# Mutating a nanobody against a DUF6950 family protein

The starting design is a 118-residue nanobody that sits against a largely helical face of its target, a DUF6950 family protein from Alphaproteobacteria. All structures and outcomes here are computed predictions, and none has been measured.

Target sequence: MHLDDYLDAASRRPWIYGGGHDGWQGHDCTLFLANWAHSFGRGDPGVYRGSYATKEEAVAIIERARGLVPLIMTALVNVGWRGRDGDPQDGDIGVVVCDGIDVGAIRRGRRWIIADEHQLAHLPGNLFIRTVWHP

Starting binder: QVQLQESGGGLVQPGGSLRLSCAASGSISEVIADGWYRQVPGKERELVATIIGDGLATFADSARGRFTISRGNAKNTVYLQMNNLKPEDTAVYYCWSIFASPPFELTWGQGTQVTVSS

Here is the predicted structure of the unmutated complex.
């Protein structure tokens, strides 16, 4: 799937922690990333899809993994993505630091795109990068 | 530099069990995550199991309920306990680990053969 087509479709997806009953009715901040990676046809990296329904449950999963970085890295390794040496490219998934907080994002142009409860948000492209992955 | 070495593979009858080990050596930093893949010749690698964080584990559907993954006391060895083995489990099993070196370091093992045959 082309990145711009994915982002257009994702901008209309409902916000549902865990993705809803079957895990595919909506997205959240991490399923936004998982859905993009899944579109490459190598399997679903969203291993907790459908297993939680609240923000508190989602946070608990991240805490058990000891952070967003281990969670995202492991999910992407499982579907054949690789770490990128060098500048981020369109469609890369990264963990960046925004206001002291780790956030998972998709690279598009000179911006980082995240999903929040109301919309896709555009963050500055020059945020500190913890890790970046490409298919 | 870290090196991973798998062991514990072999020939086993259907319904049997094997315990695979993956020992890390070299300049070991904190382990972030470990996992196992398997590969049948001519096919793509298949995820088997992962373990992250405080022991949070995930499994492929084909392994769920039959396999378990754990770390040893020193956190330098990861184990895959495989029970109720089936001919379909025949493959080369590879481990991998991610270490907390800045930047994070991903390392792969060399593989161990598992053959399930009567």
């Amino acid at each position: 799937m082309h990145l711009d087509d994915y982002l257009d479709a994702a901008s209309r997806r409902p916000w549902i922690y865990g993705g809803g009953h079957d895990g595919w009715q909506g997205h959240d901040c991490t399923l936004f990333l998982a859905n993009w990676a899944h579109s490459f046809g190598r399997g679903d990296p969203g291993v907790y899809r459908g297993s939680y329904a609240t923000k508190e449950e989602a946070v608990a999963i991240i805490e058990r993994a000891r952070g967003l970085v281990p969670l995202i890295m492991t999910a992407l390794v499982n579907v054949g993505w690789r770490g990128r040496d060098g500048d981020p490219q369109d469609g890369d998934i990264g963990v960046v630091v925004c206001d002291g907080i780790d956030v998972g994002a998709i690279r598009r142009g000179r911006r980082w795109i995240i999903a929040d409860e109301h919309q896709l948000a555009h963050l500055p492209g020059n945020l500190f990068i913890r890790t970046v992955w490409h298919p | 530099q870290v090196q991973l070495q798998e062991s514990g593979g072999g020939l086993v009858q259907p319904g049997g069990s094997l315990r695979l080990s993956c020992a890390a050596s070299g300049s070991i930093s904190e382990v972030i995550a470990d996992g196992w893949y398997r590969q049948v010749p001519g096919k793509e690698r298949e995820l088997v199991a992962t373990i992250i964080g405080d022991g949070l584990a995930t499994f492929a559907d084909s392994a769920r309920g039959r396999f378990t993954i754990s770390r040893g006391n020193a956190k330098n060895t990861v184990y895959l306990q495989m029970n109720n083995l089936k001919p379909e489990d025949t493959a080369v099993y590879y481990c991998w680990s991610i270490f907390a070196s800045p930047p994070f370091e991903l390392t792969w093992g060399q593989g161990t053969q598992v053959t399930v045959s009567s």

Numbering runs sequentially along each chain, with no antibody scheme. In the binder's CDR2, D54 pairs with target R64, L56 and T58 lie against target Y48, I52 meets target A65, L71 and T74, and T50 also rests on T74. I32 in CDR1 touches target P70, and framework L47 touches target N78. From CDR3, W96, I98, F104 and L106 cover target V69, M73, T74 and V77.

Each mutant is compared with its parent, the best design so far.

## D54->W

Binder D54 lies against target R64, forming a salt bridge and a hydrogen bond between their backbones. D54->W is expected to weaken the complex greatly.

The mutant cannot be placed reliably on the target. Tryptophan removes the negative charge and adds a bulky ring, and either could be responsible. The parent stays.

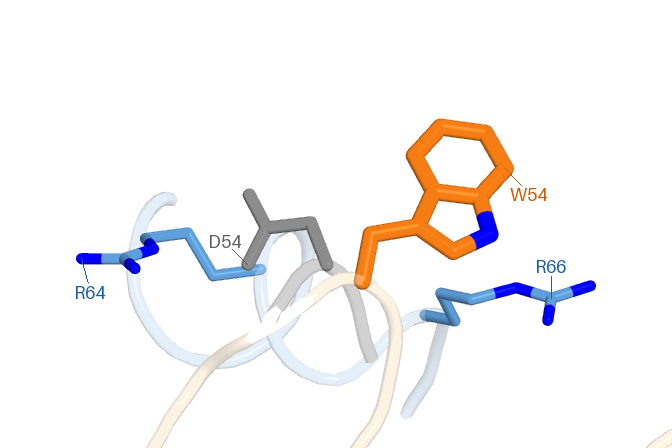
D54->W beside target R64 and R66, with the old side chain in gray, the new one in orange and target residues in blue. In every panel, a dashed line is a polar contact in that particular model; only those that persist from model to model count as bonds in the text.

## T58->S

Binder T58 rests on V47 and Y48 in a target loop. The T58->S variant roughly keeps its predicted affinity.

Serine still touches V47 but no longer Y48, suggesting that threonine's methyl group contributes little. The mutation is not kept.

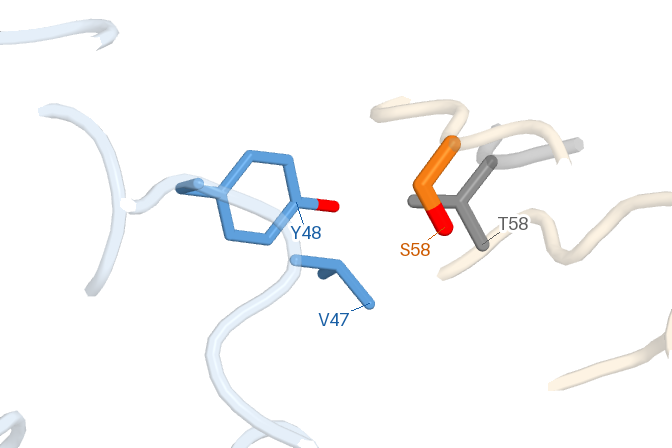
T58->S beside target V47 and Y48.

## D54->Q

Glutamine puts a longer, neutral side chain where binder D54 pairs with target R64. The predicted outcome is a large loss of binding.

No dependable pose emerges, and the parent stays. Since polar glutamine fares as poorly as tryptophan, aspartate's charge, perhaps along with its short reach, probably matters.

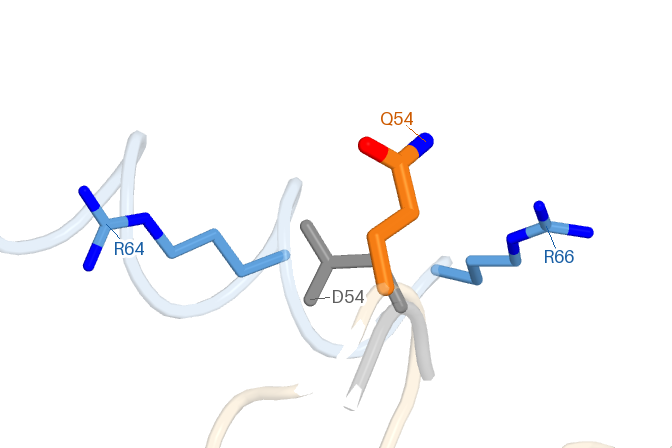
D54->Q beside target R64 and R66.

## A33->S + T58->S

Binder A33 in CDR1 only grazes target T74, while T58 meets target V47 and Y48. Together, these mutations are expected to strengthen the complex.

S33 now presses against T74 and hydrogen-bonds to it. S58 touches V47 and Y48 and bonds to the V47 backbone. Target Y48 also gains contact with binder I52 and a hydrogen bond from the backbone of binder L56. Small hydroxyl groups seem to add polar contacts without crowding. T58->S alone changes little, so the gain probably needs S33, by itself or with S58. This mutant becomes the parent.

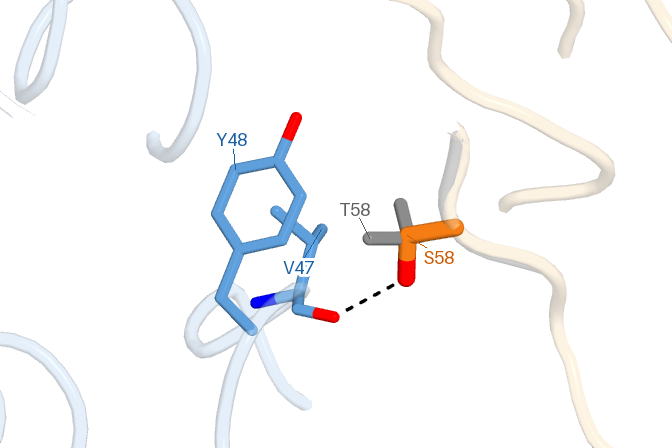
T58->S beside target V47 and Y48, with the old binder laid onto the new pose.

## T50->Q + S58->V

In this parent, T50 sits just within reach of target V47, Y48, T74 and N78, and S58 bonds to the V47 backbone. The double variant is predicted to lose much of its affinity.

Its placement is uncertain, and it is dropped. Glutamine may crowd the interface, and valine has no hydroxyl for the hydrogen bond, but the effects cannot be separated.

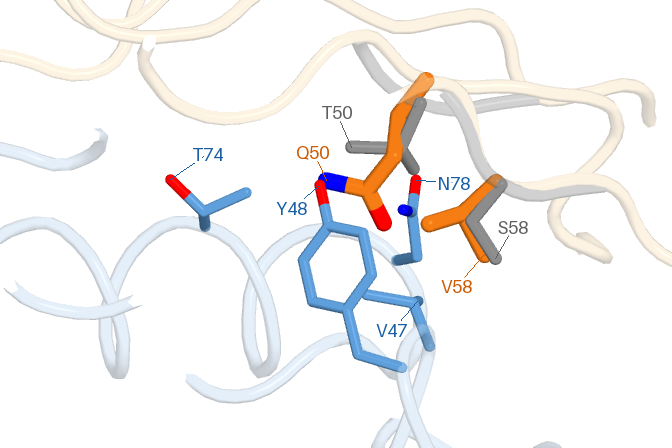
T50->Q + S58->V laid onto the parent's pose, near target V47, Y48, T74 and N78.

## S33->E

Binder S33 touches and hydrogen-bonds to T74 on a target helix. The computed outcome of S33->E is a steep loss of binding.

There is no trustworthy pose to inspect. Glutamate is plausibly too long for this spot, and burying its charge would be costly. Serine stays.

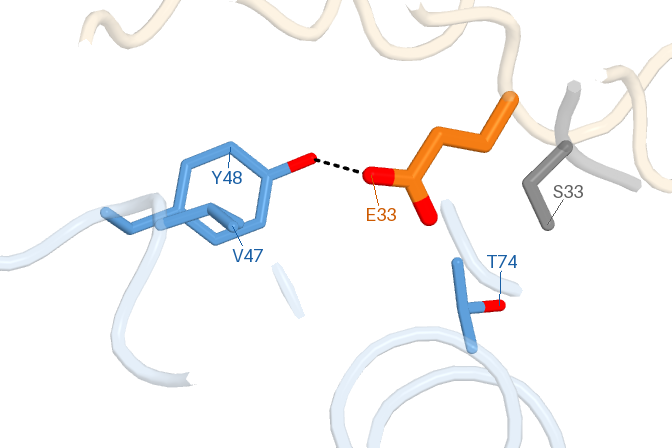
S33->E near target V47, Y48 and T74.

## L56->G + S58->L

Binder L56 nestles against target Y48, I61 and R64, with its backbone bonded to Y48, while S58 bonds to the backbone of target V47. This pair is expected to weaken the complex.

G56 makes no lasting contact, and L58 touches V47 without the hydrogen bond. Binder L106 reaches target W133, but binder I52 and W96 let go of target A65 and T74, respectively. Losing either the hydrophobic contact at 56 or the hydroxyl at 58 could explain the decline. Neither mutation is kept.

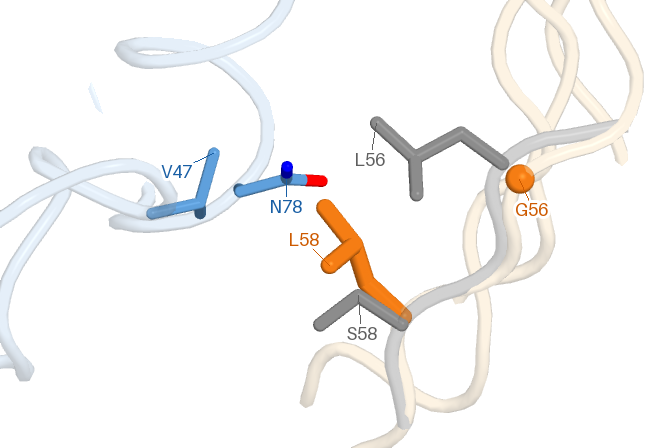
L56->G + S58->L near target V47 and N78, with the old binder laid onto the new pose.

## I32->Q + A57->Y

The parent's I32 leans on target A65 and R66, and its A57 brushes target Y48. The I32->Q + A57->Y variant loses predicted affinity sharply.

No clear binding arrangement appears, so the parent stays. Glutamine may give up useful nonpolar contact, or tyrosine may not fit beside the target loop.

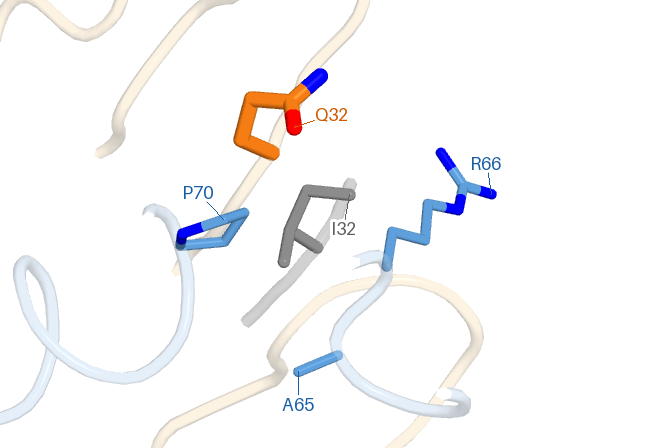
I32->Q near target A65, R66 and P70.

## S33->I

Isoleucine puts a branched hydrocarbon where binder S33 hydrogen-bonds to target T74. The modelled outcome is a large loss of binding.

This mutant finds no convincing pose and is discarded. Isoleucine is neutral, so charge alone cannot explain the sensitivity here. Added bulk or the missing hydroxyl is more likely.

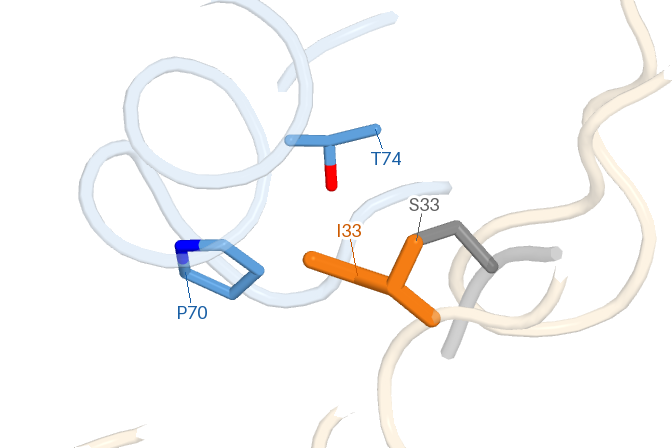
S33->I near target P70 and T74.

## S33->R

Arginine brings a long, positively charged side chain to the same binder position, opposite target T74. S33->R is expected to weaken the complex severely.

The pose is again unresolved, and serine stays. Acidic, hydrophobic and basic replacements all do badly, whereas alanine is tolerated in the starting design, which points to a limit on size.

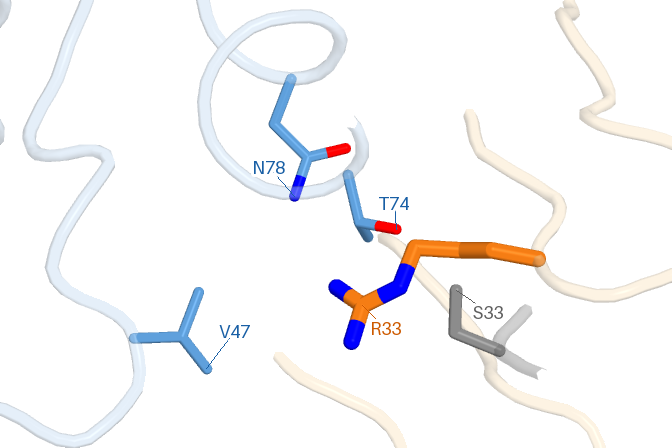
S33->R near target V47, T74 and N78.

## I32->F + L56->F

Binder I32 contacts target A65 and R66, and binder L56 contacts target Y48, I61 and R64. With phenylalanine at both positions, the variant is predicted to lose a great deal of affinity.

It has no reliable placement and is set aside. Both positions remain hydrophobic, so the size or shape of a ring is the likely problem, though which ring is unclear.

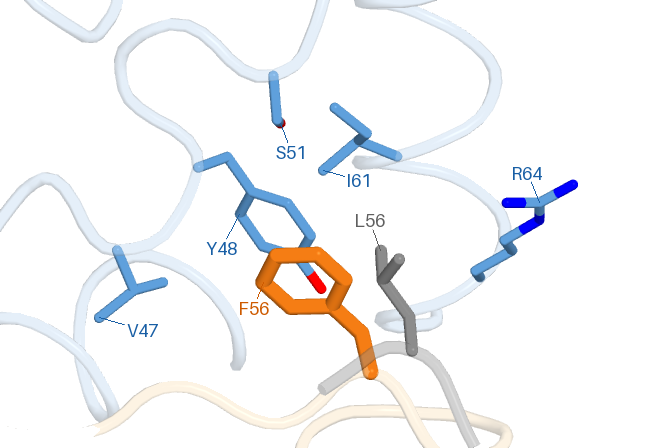
L56->F among target V47, Y48, S51, I61 and R64.

## P103->G

Binder P103 in CDR3 has no persistent contact with the target. The predicted outcome of P103->G is a gain in binding.

Glycine makes no lasting contact either, but the binder shifts. Its framework Y37 now hydrogen-bonds to the backbone and side chain of target N78, and its D54 regains the backbone bond with target R64. In exchange, binder I32 leaves target R66, and target Y48 loses its contact with binder I52 and its bond to binder L56.

Proline restricts the backbone while glycine frees it, so a more flexible CDR3 may let the binder settle differently. This mutant becomes the parent.

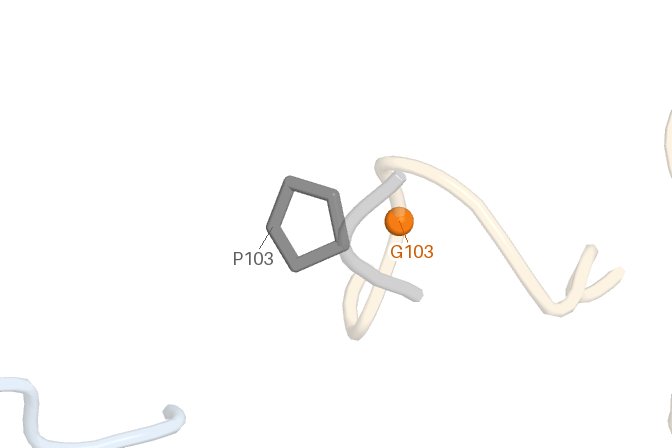
P103->G with the old binder laid onto the new pose and no target residue near enough to draw.

## F104->D

Binder F104 lies against M73 on a target helix. F104->D is expected to strengthen the complex.

Aspartate gives up M73, touches target G83 and hydrogen-bonds to W133 on a target strand. A carboxylate can accept a hydrogen bond from tryptophan's ring NH, which may be worth more here than the old hydrophobic contact. The mutation is carried forward.

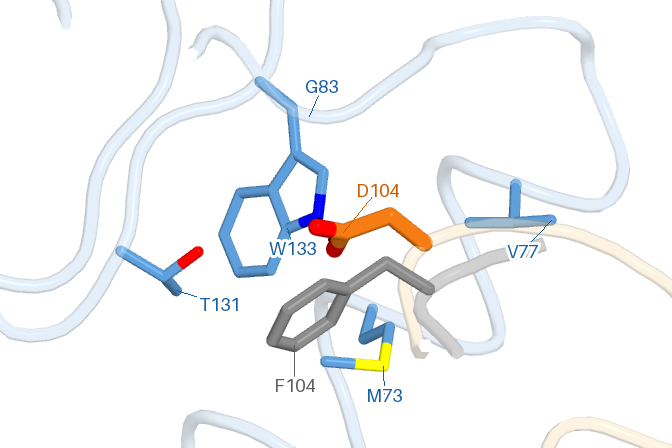
F104->D among target M73, V77, G83, T131 and W133.

## S58->L

In the current parent, S58 rests on target V47 and Y48. The S58->L variant loses predicted affinity.

Leucine touches the same residues, but binder D54 moves its contact and salt bridge from target R64 to R66. The larger side chain may nudge CDR2 away from a more favorable pairing. Serine stays.

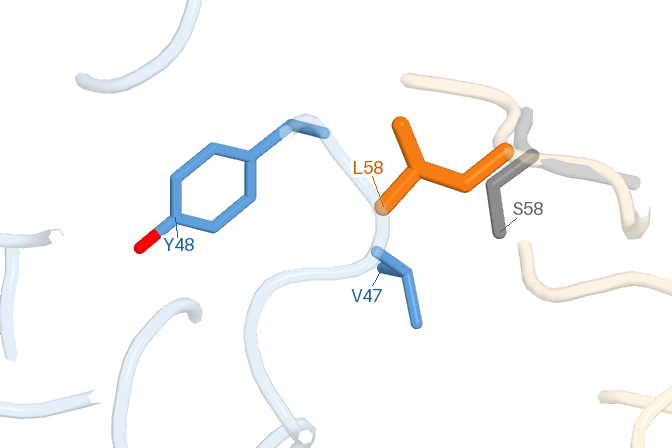
S58->L beside target V47 and Y48.

## G55->T

Binder G55 makes only glancing contact with target R64. The computed outcome of G55->T is a loss of binding.

Threonine also just skims R64. Binder I52 gains contact with target L71, but binder D54 again trades its R64 salt bridge for one with target R66. Glycine may allow a turn that aims D54 at R64, and it is retained.

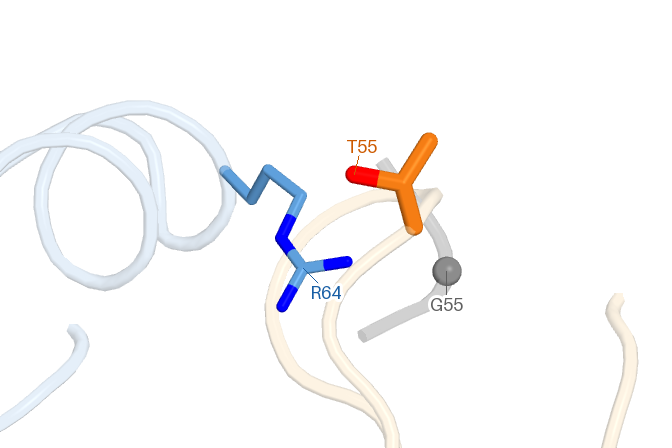
G55->T beside target R64.

## G53->M

Binder G53 lightly touches target R64, A65 and R66. G53->M is expected to weaken the complex greatly.

No credible pose is found. There may be no room for a side chain, or the loop may need glycine's backbone freedom. The parent stays.

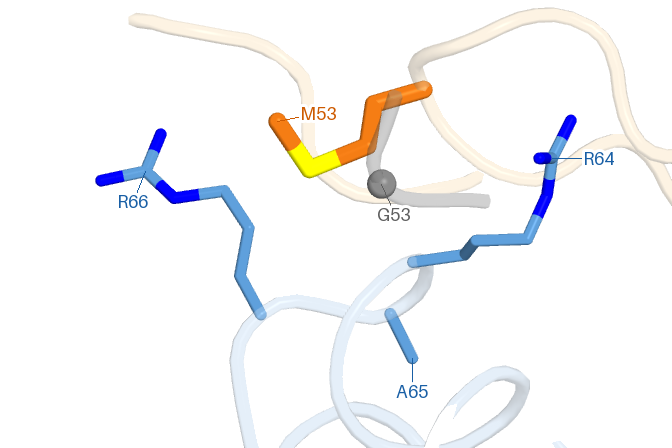
G53->M near target R64, A65 and R66.

## A33->S + T58->S + P103->G + F104->D

The best design carries these four mutations. It has a confidently modelled interface and is predicted to bind far better than the starting design.

Final binder: QVQLQESGGGLVQPGGSLRLSCAASGSISEVISDGWYRQVPGKERELVATIIGDGLASFADSARGRFTISRGNAKNTVYLQMNNLKPEDTAVYYCWSIFASPGDELTWGQGTQVTVSS

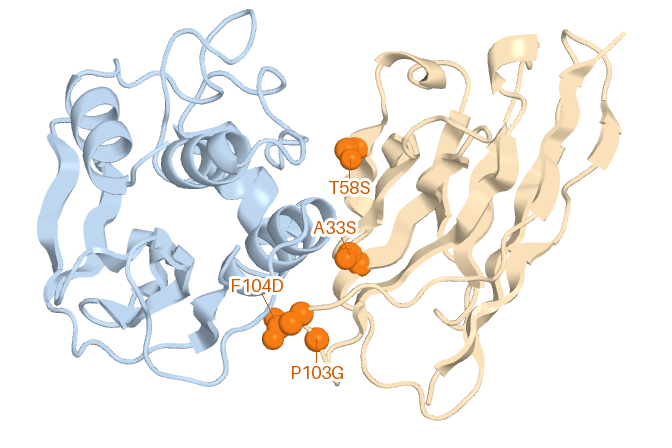
The final complex, with the target in pale blue, the binder in pale orange and the changed side chains as orange spheres.

## What this target wants from a binder

In CDR2, the predictions favor aspartate at 54, paired with target R64 and flanked by glycines at 53 and 55. Aliphatic side chains surround this pairing: binder L56 meets target Y48, I61 and R64, and binder I32 and I52 meet target P70. Positions 32 and 56 change only in double mutants, so their individual needs are less certain.

Small side chains are preferred at binder 33, where serine bonds to target T74, and at binder 58, where serine or threonine fits against target V47 and Y48. In CDR3, the predictions favor glycine at 103 and aspartate at 104, within reach of target W133. Binder I98 and L106 cover the hydrophobic patch at target M73 and V77, while binder Y37 and W96 engage target N78.

The changes to avoid are those that remove the charge at binder 54, replace the glycines beside it, or add bulk at 33 or 58.